A minibinder against a bacterial glutathione peroxidase

The starting design is a 65-residue minibinder that rests its first two helices against a helix and the following loop of a bacterial glutathione peroxidase. Every structure here is modelled, and every statement about binding is a computed prediction rather than a measurement.

Target sequence: MSIYSISVQLQDQSFSTLENYSGDVLLIVNTATGCGFTPQYAGLQDLYTTYHSKGFHVLDFPCNQFNEQAPGSDDDINTFCALHYDTTFPRFHKVDVNDENAAPLFTFLKDAKGGLLNDDIKWNFTKFLVNRQGQVIKRYAPQTDPKSIAKDIEALL

Starting binder sequence: SLKKMLLRQLKIQNLSQFKRLLKAAKKFLDAGGSEEDKKMIDEIVKNADKFDTQESLEEFIKSQQ

Structure prediction before any mutation:
């Protein structure tokens, strides 16, 4: 299965795929607006601003599964991110990342990069780096500062 | 700045989403924003419904001080 054929839900409720991102480097992140890690939005935006013109995207998937830290509608999330961090990278409809209702994209990502016993996403701001061919290269823990990912992105551009 | 942020968000949101953002921004700024930002957001919110395309609203926002 290709990552580019996986269905994703847009904020207008419609379903699409990641086909339009084929050939670009991707950083796929589950996020939460109520989390103590929200300063990472600034670092994610800095990565996007720095590398976007060279074929890089941050793909933001809000998720409420960790202590209900992403409450509210897509509009509420967009408002928070705009007013506090001025993010401009793509944001999708809120998803589950674990358990029986996990979005297929996150099931794919966990299967590609995860341990034998427990591949579950551990917290908000878990990141997956994907090369231009759609291969999942690396998984980063929630506490990983987005700034530290820059060299890995550069190696794939 | 408020003006630069609004112009960036207008490029990525559809017009109705952006107009809702303007109203939320006004509430946020009324609670703790600078007087300059309050004046700018008030003028933009007051006039936003006069514009029915992203291009015309963009030009209006660019003209604000």
């Amino acid at each position: 299965m290709s990552i580019y054929s996986i269905s994703v839900q847009l904020q207008d409720q419609s379903f699409s795929t990641l086909e339009n991102y084929s050939g670009d480097v991707l950083l796929i992140v589950n996020t939460a607006t109520g989390c103590g890690f929200t300063p990472q939005y600034a670092g994610l935006q800095d990565l996007y601003t720095t590398y976007h013109s060279k074929g890089f995207h941050v793909l933001d998937f809000p998720c409420n599964q960790f202590n209900e830290q992403a409450p509210g509608s897509d509009d509420d999330i967009n408002t928070f991110c705009a007013l506090h961090y001025d993010t401009t990278f793509p944001r999708f409809h809120k998803v589950d990342v674990n358990d029986e209702n996990a979005a297929p994209l996150f099931t794919f990502l966990k299967d590609a990069k995860g341990g034998l016993l427990n591949d579950d996403i551990k917290w908000n701001f878990t990141k997956f780096l994907v090369n231009r061919q759609g291969q999942v290269i690396k998984r980063y823990a929630p506490q990983t500062d987005p700034k530290s990912i820059a060299k890995d992105i550069e190696a794939l551009l | 700045s408020l003006k630069k942020m609004l112009l960036r968000q207008l490029k990525i949101q559809n017009l109705s989403q952006f107009k809702r953002l303007l109203k939320a921004a006004k509430k946020f700024l009324d609670a703790g924003g600078s007087e300059e930002d309050k004046k700018m957001i008030d003028e933009i919110v007051k006039n936003a419904d006069k514009f029915d395309t992203q291009e015309s609203l963009e030009e209006f926002i660019k003209s604000q001080q």

On binder helix 1, Met5 lies against the target's Ala82, Leu83 and Asp86. Arg8 forms a salt bridge with Asp86 and, like Ile12, leans on target Thr88. Gln9 touches Ala82 and hydrogen-bonds to Asp86 and the backbone of target Thr87. On binder helix 2, Arg20 pairs with target Asp75, Leu21 meets target Thr79 and Ala82, Ala24 meets Thr79, Ala25 meets Leu83, and Phe28 covers Leu83 and target His84.

Each step edits the template, meaning the best design so far, and is judged against it.

Step 1. What does L2F, near the start of binder helix 1, do to the complex?

Prediction: It is expected to stabilize it, and Phe2 enters the template. Neither leucine nor phenylalanine here keeps a lasting contact with the target, and binder Met5 loses its contact with target Ala82. The contacts do not explain the gain.

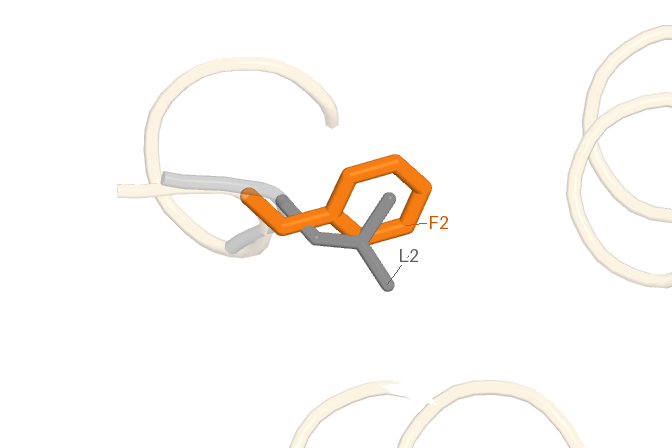
L2F has no target residue near enough to draw; close-ups show the old side chain in gray, the new in orange and target residues in blue. Only one of the repeated predictions is pictured each time, with dashes for its possible hydrogen bonds; the text counts only contacts that most of the models share.

Step 2. How does the design fare with F28E, which puts an acid on helix 2?

Prediction: The calculation disfavors it. Glu28 still lies against target Leu83 and adds a hydrogen bond to target His84, while binder Met5 gains contact with Leu83. These additions probably cannot repay the cost of placing a charge against a greasy leucine.

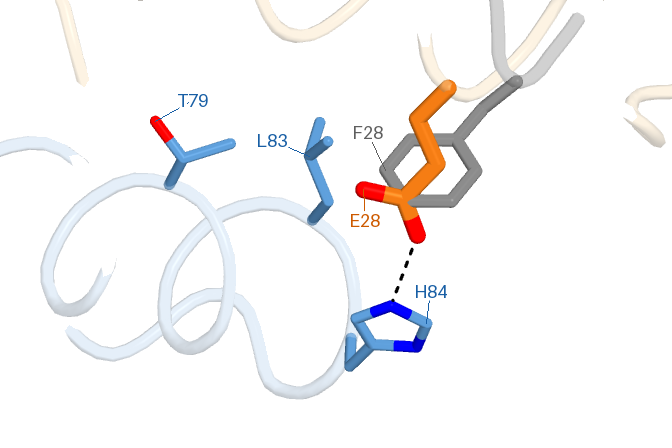
F28E with target Thr79, Leu83 and His84.

Step 3. What follows from combining Q13M, in the loop after helix 1, with A24N on helix 2?

Prediction: The pair is favored, and both edits are carried forward. Ala24 only grazes target Thr79 and Leu83, whereas Asn24 sits against Thr79 and hydrogen-bonds to it and to the backbone of target Asp75. Met13 gives up glutamine's faint contact with target Ala82. Binder Met5 regains Ala82, and binder Leu21 eases away from Ala82 and Leu83. Asn24 looks the likelier contributor, but this step cannot separate the edits.

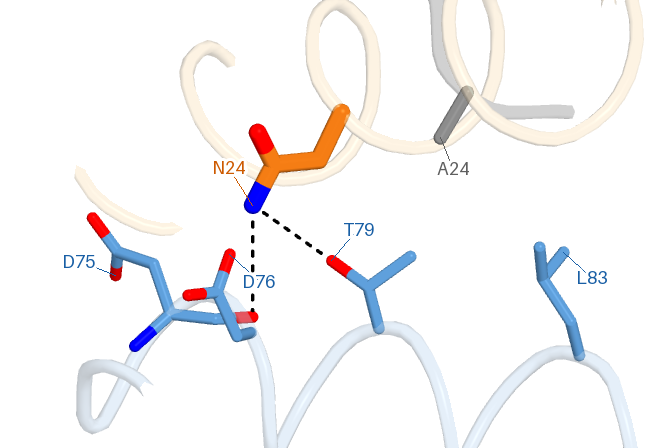
A24N with target Asp75, Asp76, Thr79 and Leu83.

Step 4. What is the effect of M5F, an aromatic ring on helix 1?

Prediction: It is predicted to destabilize the complex severely. Met5 fits against target Ala82, Leu83 and Asp86, but with phenylalanine the binder has no reliable placement. A broad, rigid ring may not fit where a flexible chain does.

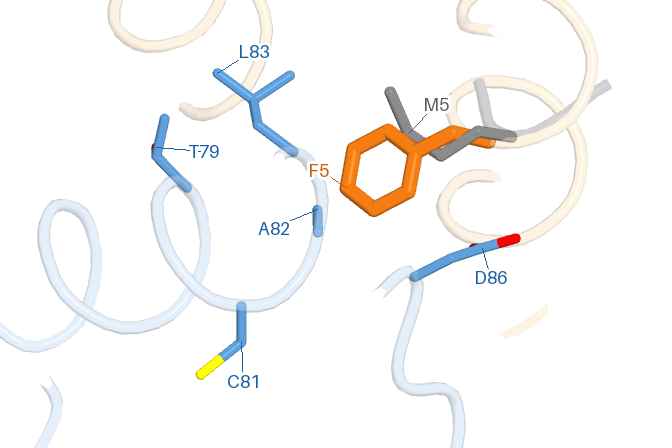
M5F overlaid on the template's pose, near target Ala82, Leu83 and Asp86.

Step 5. And M5V, a smaller side chain at the same position?

Prediction: Computed stability is about unchanged, so the template keeps Met5. Valine touches target Asp86 but no longer reaches Ala82 or Leu83. Those contacts appear dispensable, and the position seems to tolerate lost bulk better than added bulk.

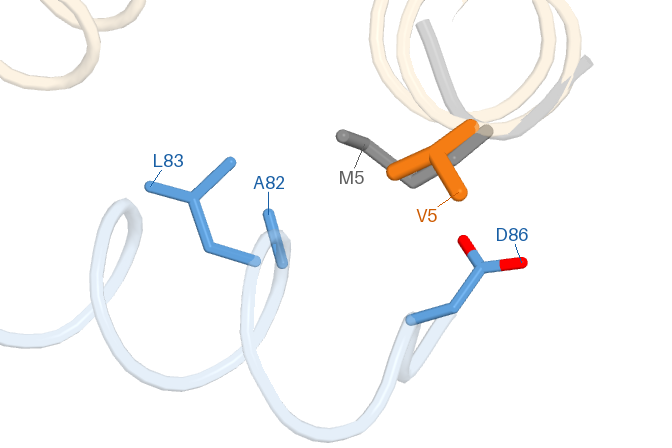
M5V with target Ala82, Leu83 and Asp86.

Step 6. How does the calculation treat F28M, which trades a ring for a flexible chain?

Prediction: It favors the edit, and Met28 joins the template. Phe28 rests on target Leu83 and His84, while methionine keeps Leu83 and exchanges His84 for Thr79. It stays nonpolar, unlike glutamate, and can probably mold itself to the target helix more closely than a ring can.

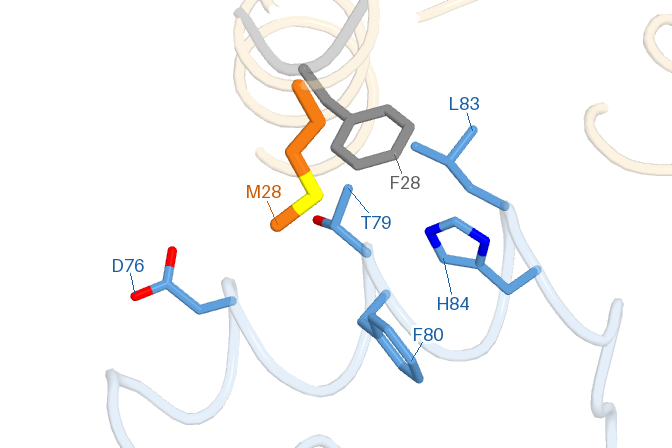
F28M with target Thr79, Phe80, Leu83 and His84.

Step 7. What happens when Q9N on helix 1 accompanies L21F on helix 2?

Prediction: Together they are strongly disfavored, and the model finds no dependable binding arrangement. In the template, Gln9 hydrogen-bonds to target Asp86 and the Thr87 backbone, and Leu21 brushes target Asn78, Thr79 and Ala82. The shorter asparagine may fall short of its partners, or the ring may crowd the target helix; either edit could be responsible.

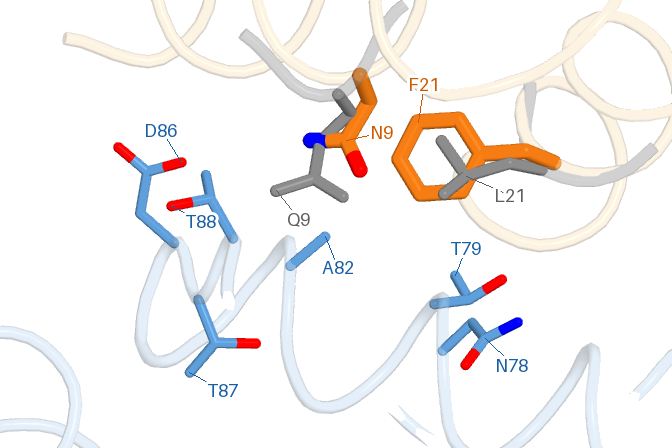
Q9N and L21F with target Asn78, Thr79, Ala82, Asp86, Thr87 and Thr88.

Step 8. What comes of N24A, which restores the starting residue?

Prediction: The reversal is predicted to destabilize the complex greatly. In the current template, Asn24 hydrogen-bonds to target Asp76 and Thr79. Alanine still touches Thr79 but has no polar group and fills less space. This single edit shows that Asn24 matters here, supporting a role for it in step 3.

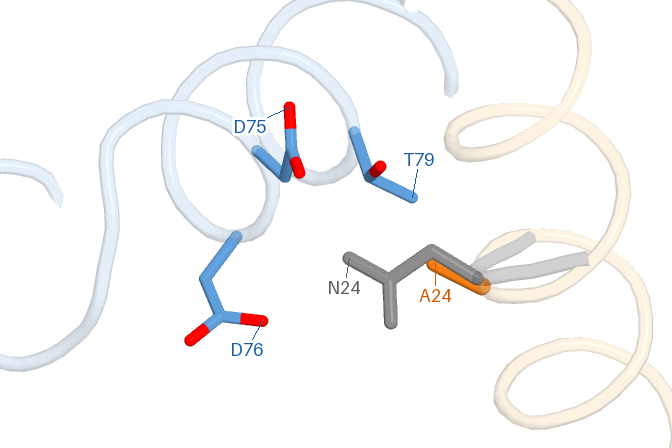
N24A with target Asp75, Asp76 and Thr79.

Step 9. How does N24Q, the same amide on a longer chain, compare?

Prediction: It is disfavored, though less than alanine. Gln24 retains the hydrogen bond to target Asp76 and the contact with Thr79, but loses the hydrogen bond to Thr79. The extra carbon probably makes it an awkward fit at such close range.

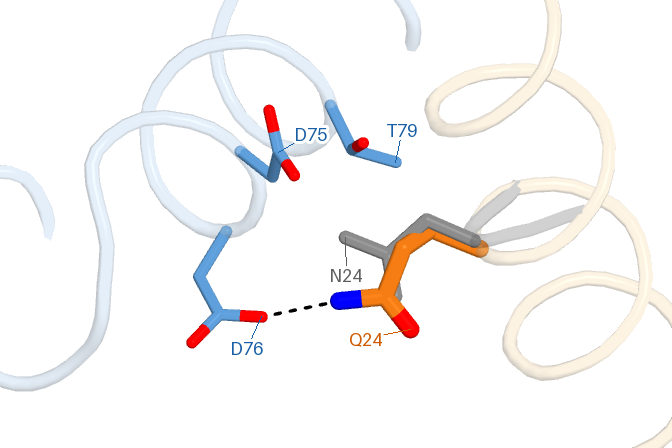
N24Q with target Asp75, Asp76 and Thr79.

Step 10. What do I12F on helix 1 and L29N on helix 2 do together?

Prediction: They are expected to destabilize the complex sharply. Phe12 leans on target Thr88 as isoleucine does, neither residue at binder position 29 holds a target contact, and binder Arg8 gains packing against target Asp86. The contacts offer no clear cause. The ring may fit poorly, or asparagine may weaken the binder's own helix.

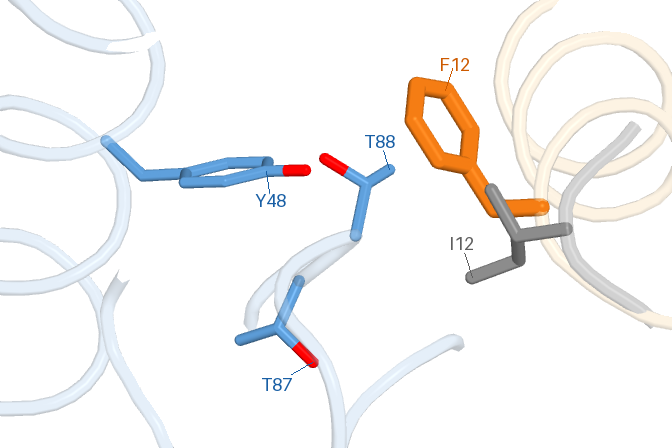
I12F with target Tyr48, Thr87 and Thr88.

Step 11. What is the outcome of L21I with A25L, both on helix 2?

Prediction: The calculation disfavors them heavily and cannot settle the binder on the target. In the template, Leu21 skims target Asn78, Thr79 and Ala82, and Ala25 sits against Leu83. Leucine may be too large for the space a methyl group occupies, although the branching of Ile21 could also contribute.

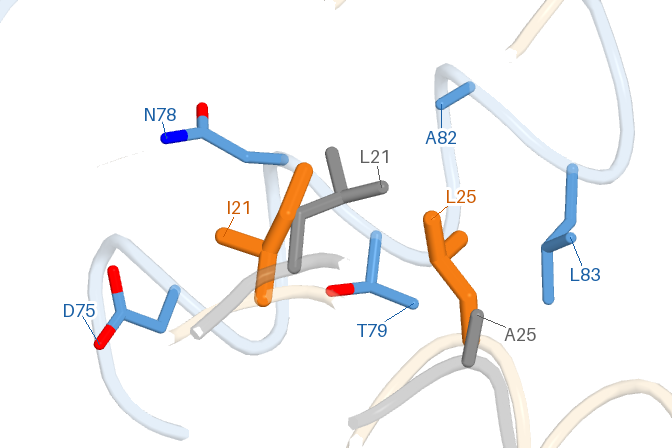
L21I and A25L overlaid on the template's pose, near target Thr79, Ala82 and Leu83.

Step 12. What about M28K, another long, flexible side chain?

Prediction: Lysine is predicted to be highly destabilizing. Met28 covers target Thr79 and Leu83, whereas the variant has no well-defined docking position. With both glutamate and lysine disfavored, this patch seems to suit a nonpolar residue better than a charge of either sign.

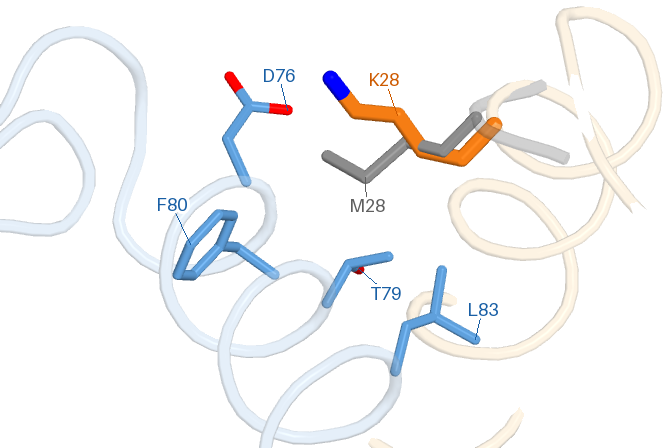
M28K with target Asp76, Thr79, Phe80 and Leu83.

Step 13. How does the complex respond to Q9F on helix 1?

Prediction: The edit is strongly disfavored, leaving the binder's placement uncertain. Gln9 lies on target Ala82 while bonding to Asp86 and the Thr87 backbone. Phenylalanine cannot make those hydrogen bonds, and its bulk may keep water from the same polar groups.

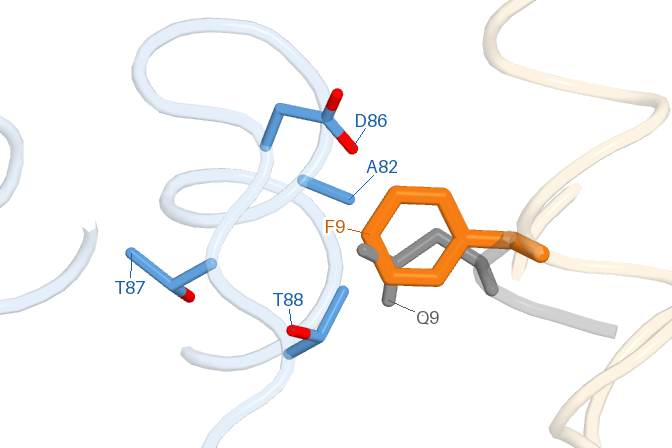
Q9F with target Ala82, Asp86, Thr87 and Thr88.

Step 14. What does A25D, a short acid on helix 2, bring?

Prediction: It brings a large loss of computed stability, and no convincing complex emerges. Ala25 presents a methyl group to target Leu83. Aspartate is both larger and charged, so it probably crowds that surface and pays heavily for leaving water.

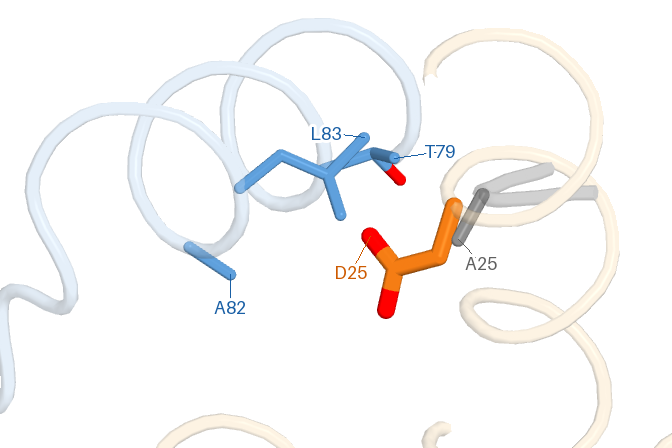
A25D overlaid on the template's pose, near target Thr79, Ala82 and Leu83.

Step 15. Where does I12L, a swap between isomers, leave the design?

Prediction: Leucine is disfavored. Both side chains rest on target Thr88, so the contacts alone do not distinguish them. Isoleucine branches closer to the backbone, and that shape may suit the threonine better.

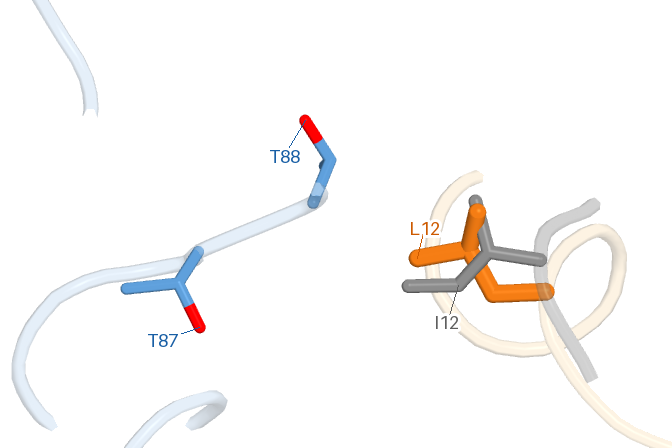
I12L with target Thr87 and Thr88.

Step 16. What results from pairing R8L on helix 1 with L21Q on helix 2?

Prediction: The pair is predicted to destabilize the complex severely, with no trustworthy binding orientation. Leucine cannot reproduce the salt bridge from Arg8 to target Asp86, and glutamine puts a polar group where Leu21 grazes target Asn78, Thr79 and Ala82. Losing the salt bridge is a plausible cause, but neither edit is tested alone.

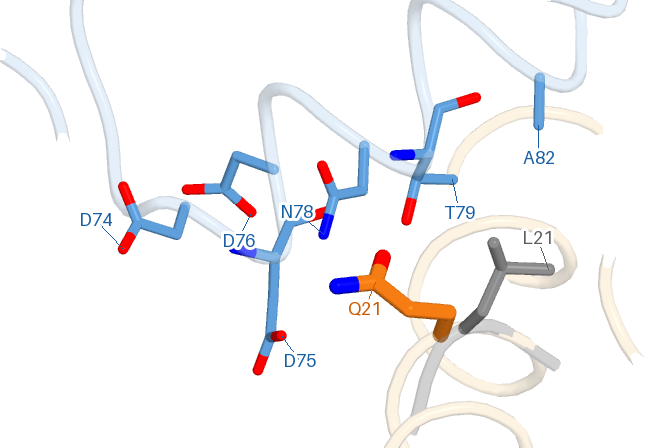
L21Q overlaid on the template's pose, near target Asp75, Asn78, Thr79 and Ala82.

Step 17. How does N24T, a small hydroxyl-bearing residue, perform?

Prediction: The calculation finds it roughly neutral, and Asn24 stays. Threonine lies against target Thr79 without asparagine's hydrogen bonds to Asp76 and Thr79, so those bonds are not essential. The common thread may be a compact polar side chain that fills more space than alanine without the length of glutamine.

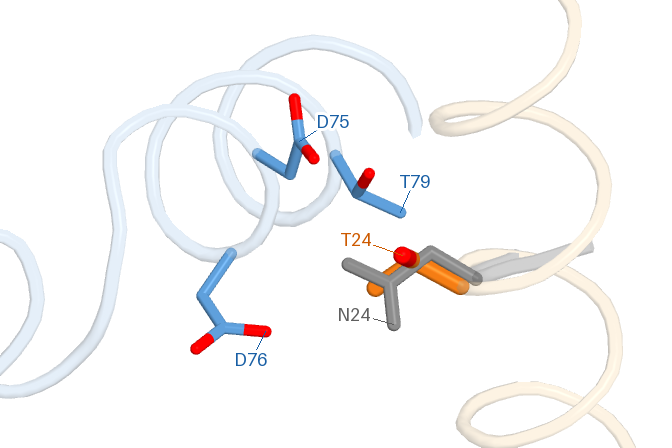
N24T with target Asp75, Asp76 and Thr79.

Step 18. What is the effect of Q9R, which adds a positive charge to helix 1?

Prediction: Arginine is heavily disfavored, and the model cannot place the binder with any certainty. It could in principle pair with target Asp86, but it is probably too long to copy the way Gln9 links that residue and the Thr87 backbone. Binder Arg8 also already supplies a positive charge there.

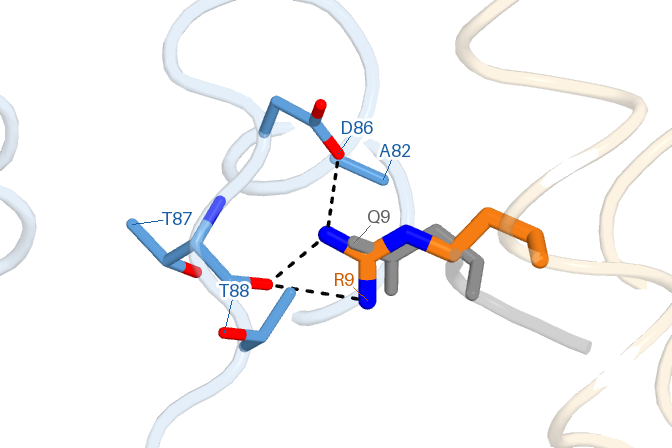
Q9R with target Ala82, Asp86, Thr87 and Thr88.

Step 19. What does Q17F, early in helix 2, do?

Prediction: It is expected to destabilize the complex greatly. Gln17 has only glancing contact with target Gln11 and Asn78, and phenylalanine keeps no lasting contact. So small a change in contacts does not explain so large an effect.

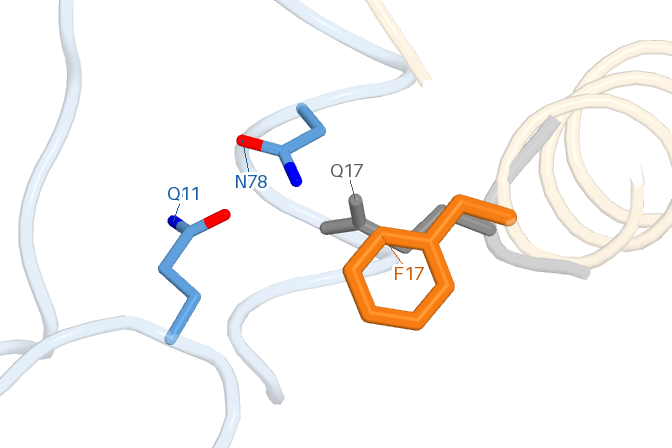
Q17F with target Gln11 and Asn78.

The best design overall is the template from step 6, carrying L2F, Q13M, A24N and F28M. The calculation favors it strongly over the starting design and models its interface with confidence.

Final binder sequence: SFKKMLLRQLKIMNLSQFKRLLKNAKKMLDAGGSEEDKKMIDEIVKNADKFDTQESLEEFIKSQQ

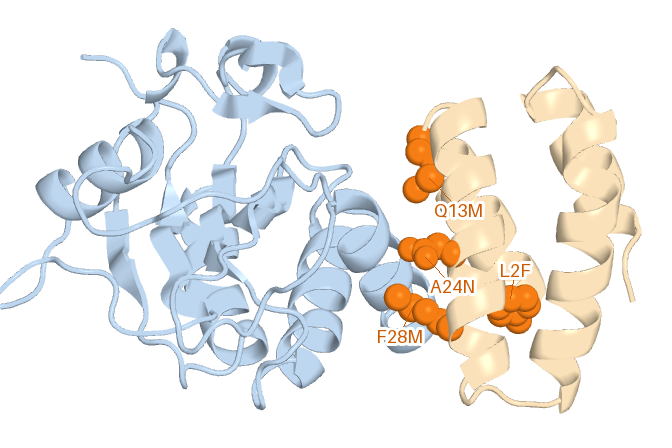
The final complex, with the target in pale blue, the binder in pale orange and the side chains that differ from the start as orange spheres.

At the target's loop, the predictions favor glutamine at binder position 9, bonding to Asp86 and the Thr87 backbone, and isoleucine at position 12 against Thr88. Binder Arg8 and Arg20 form modelled salt bridges with target Asp86 and Asp75, though their individual worth is untested.

Along the target's helix, the predictions favor a compact polar residue, asparagine or threonine, at binder position 24 beside Thr79. Around target Leu83 they favor nonpolar side chains that fit closely: alanine at binder position 25, methionine at 28, and methionine or the smaller valine at 5. They argue against charge at positions 25 and 28, phenylalanine at 5, 9 and 17, and arginine at 9. Leu21 is prudent to keep, although it is only ever changed alongside another residue. Throughout, a suitable size and polarity appear to count for more than an added hydrogen bond.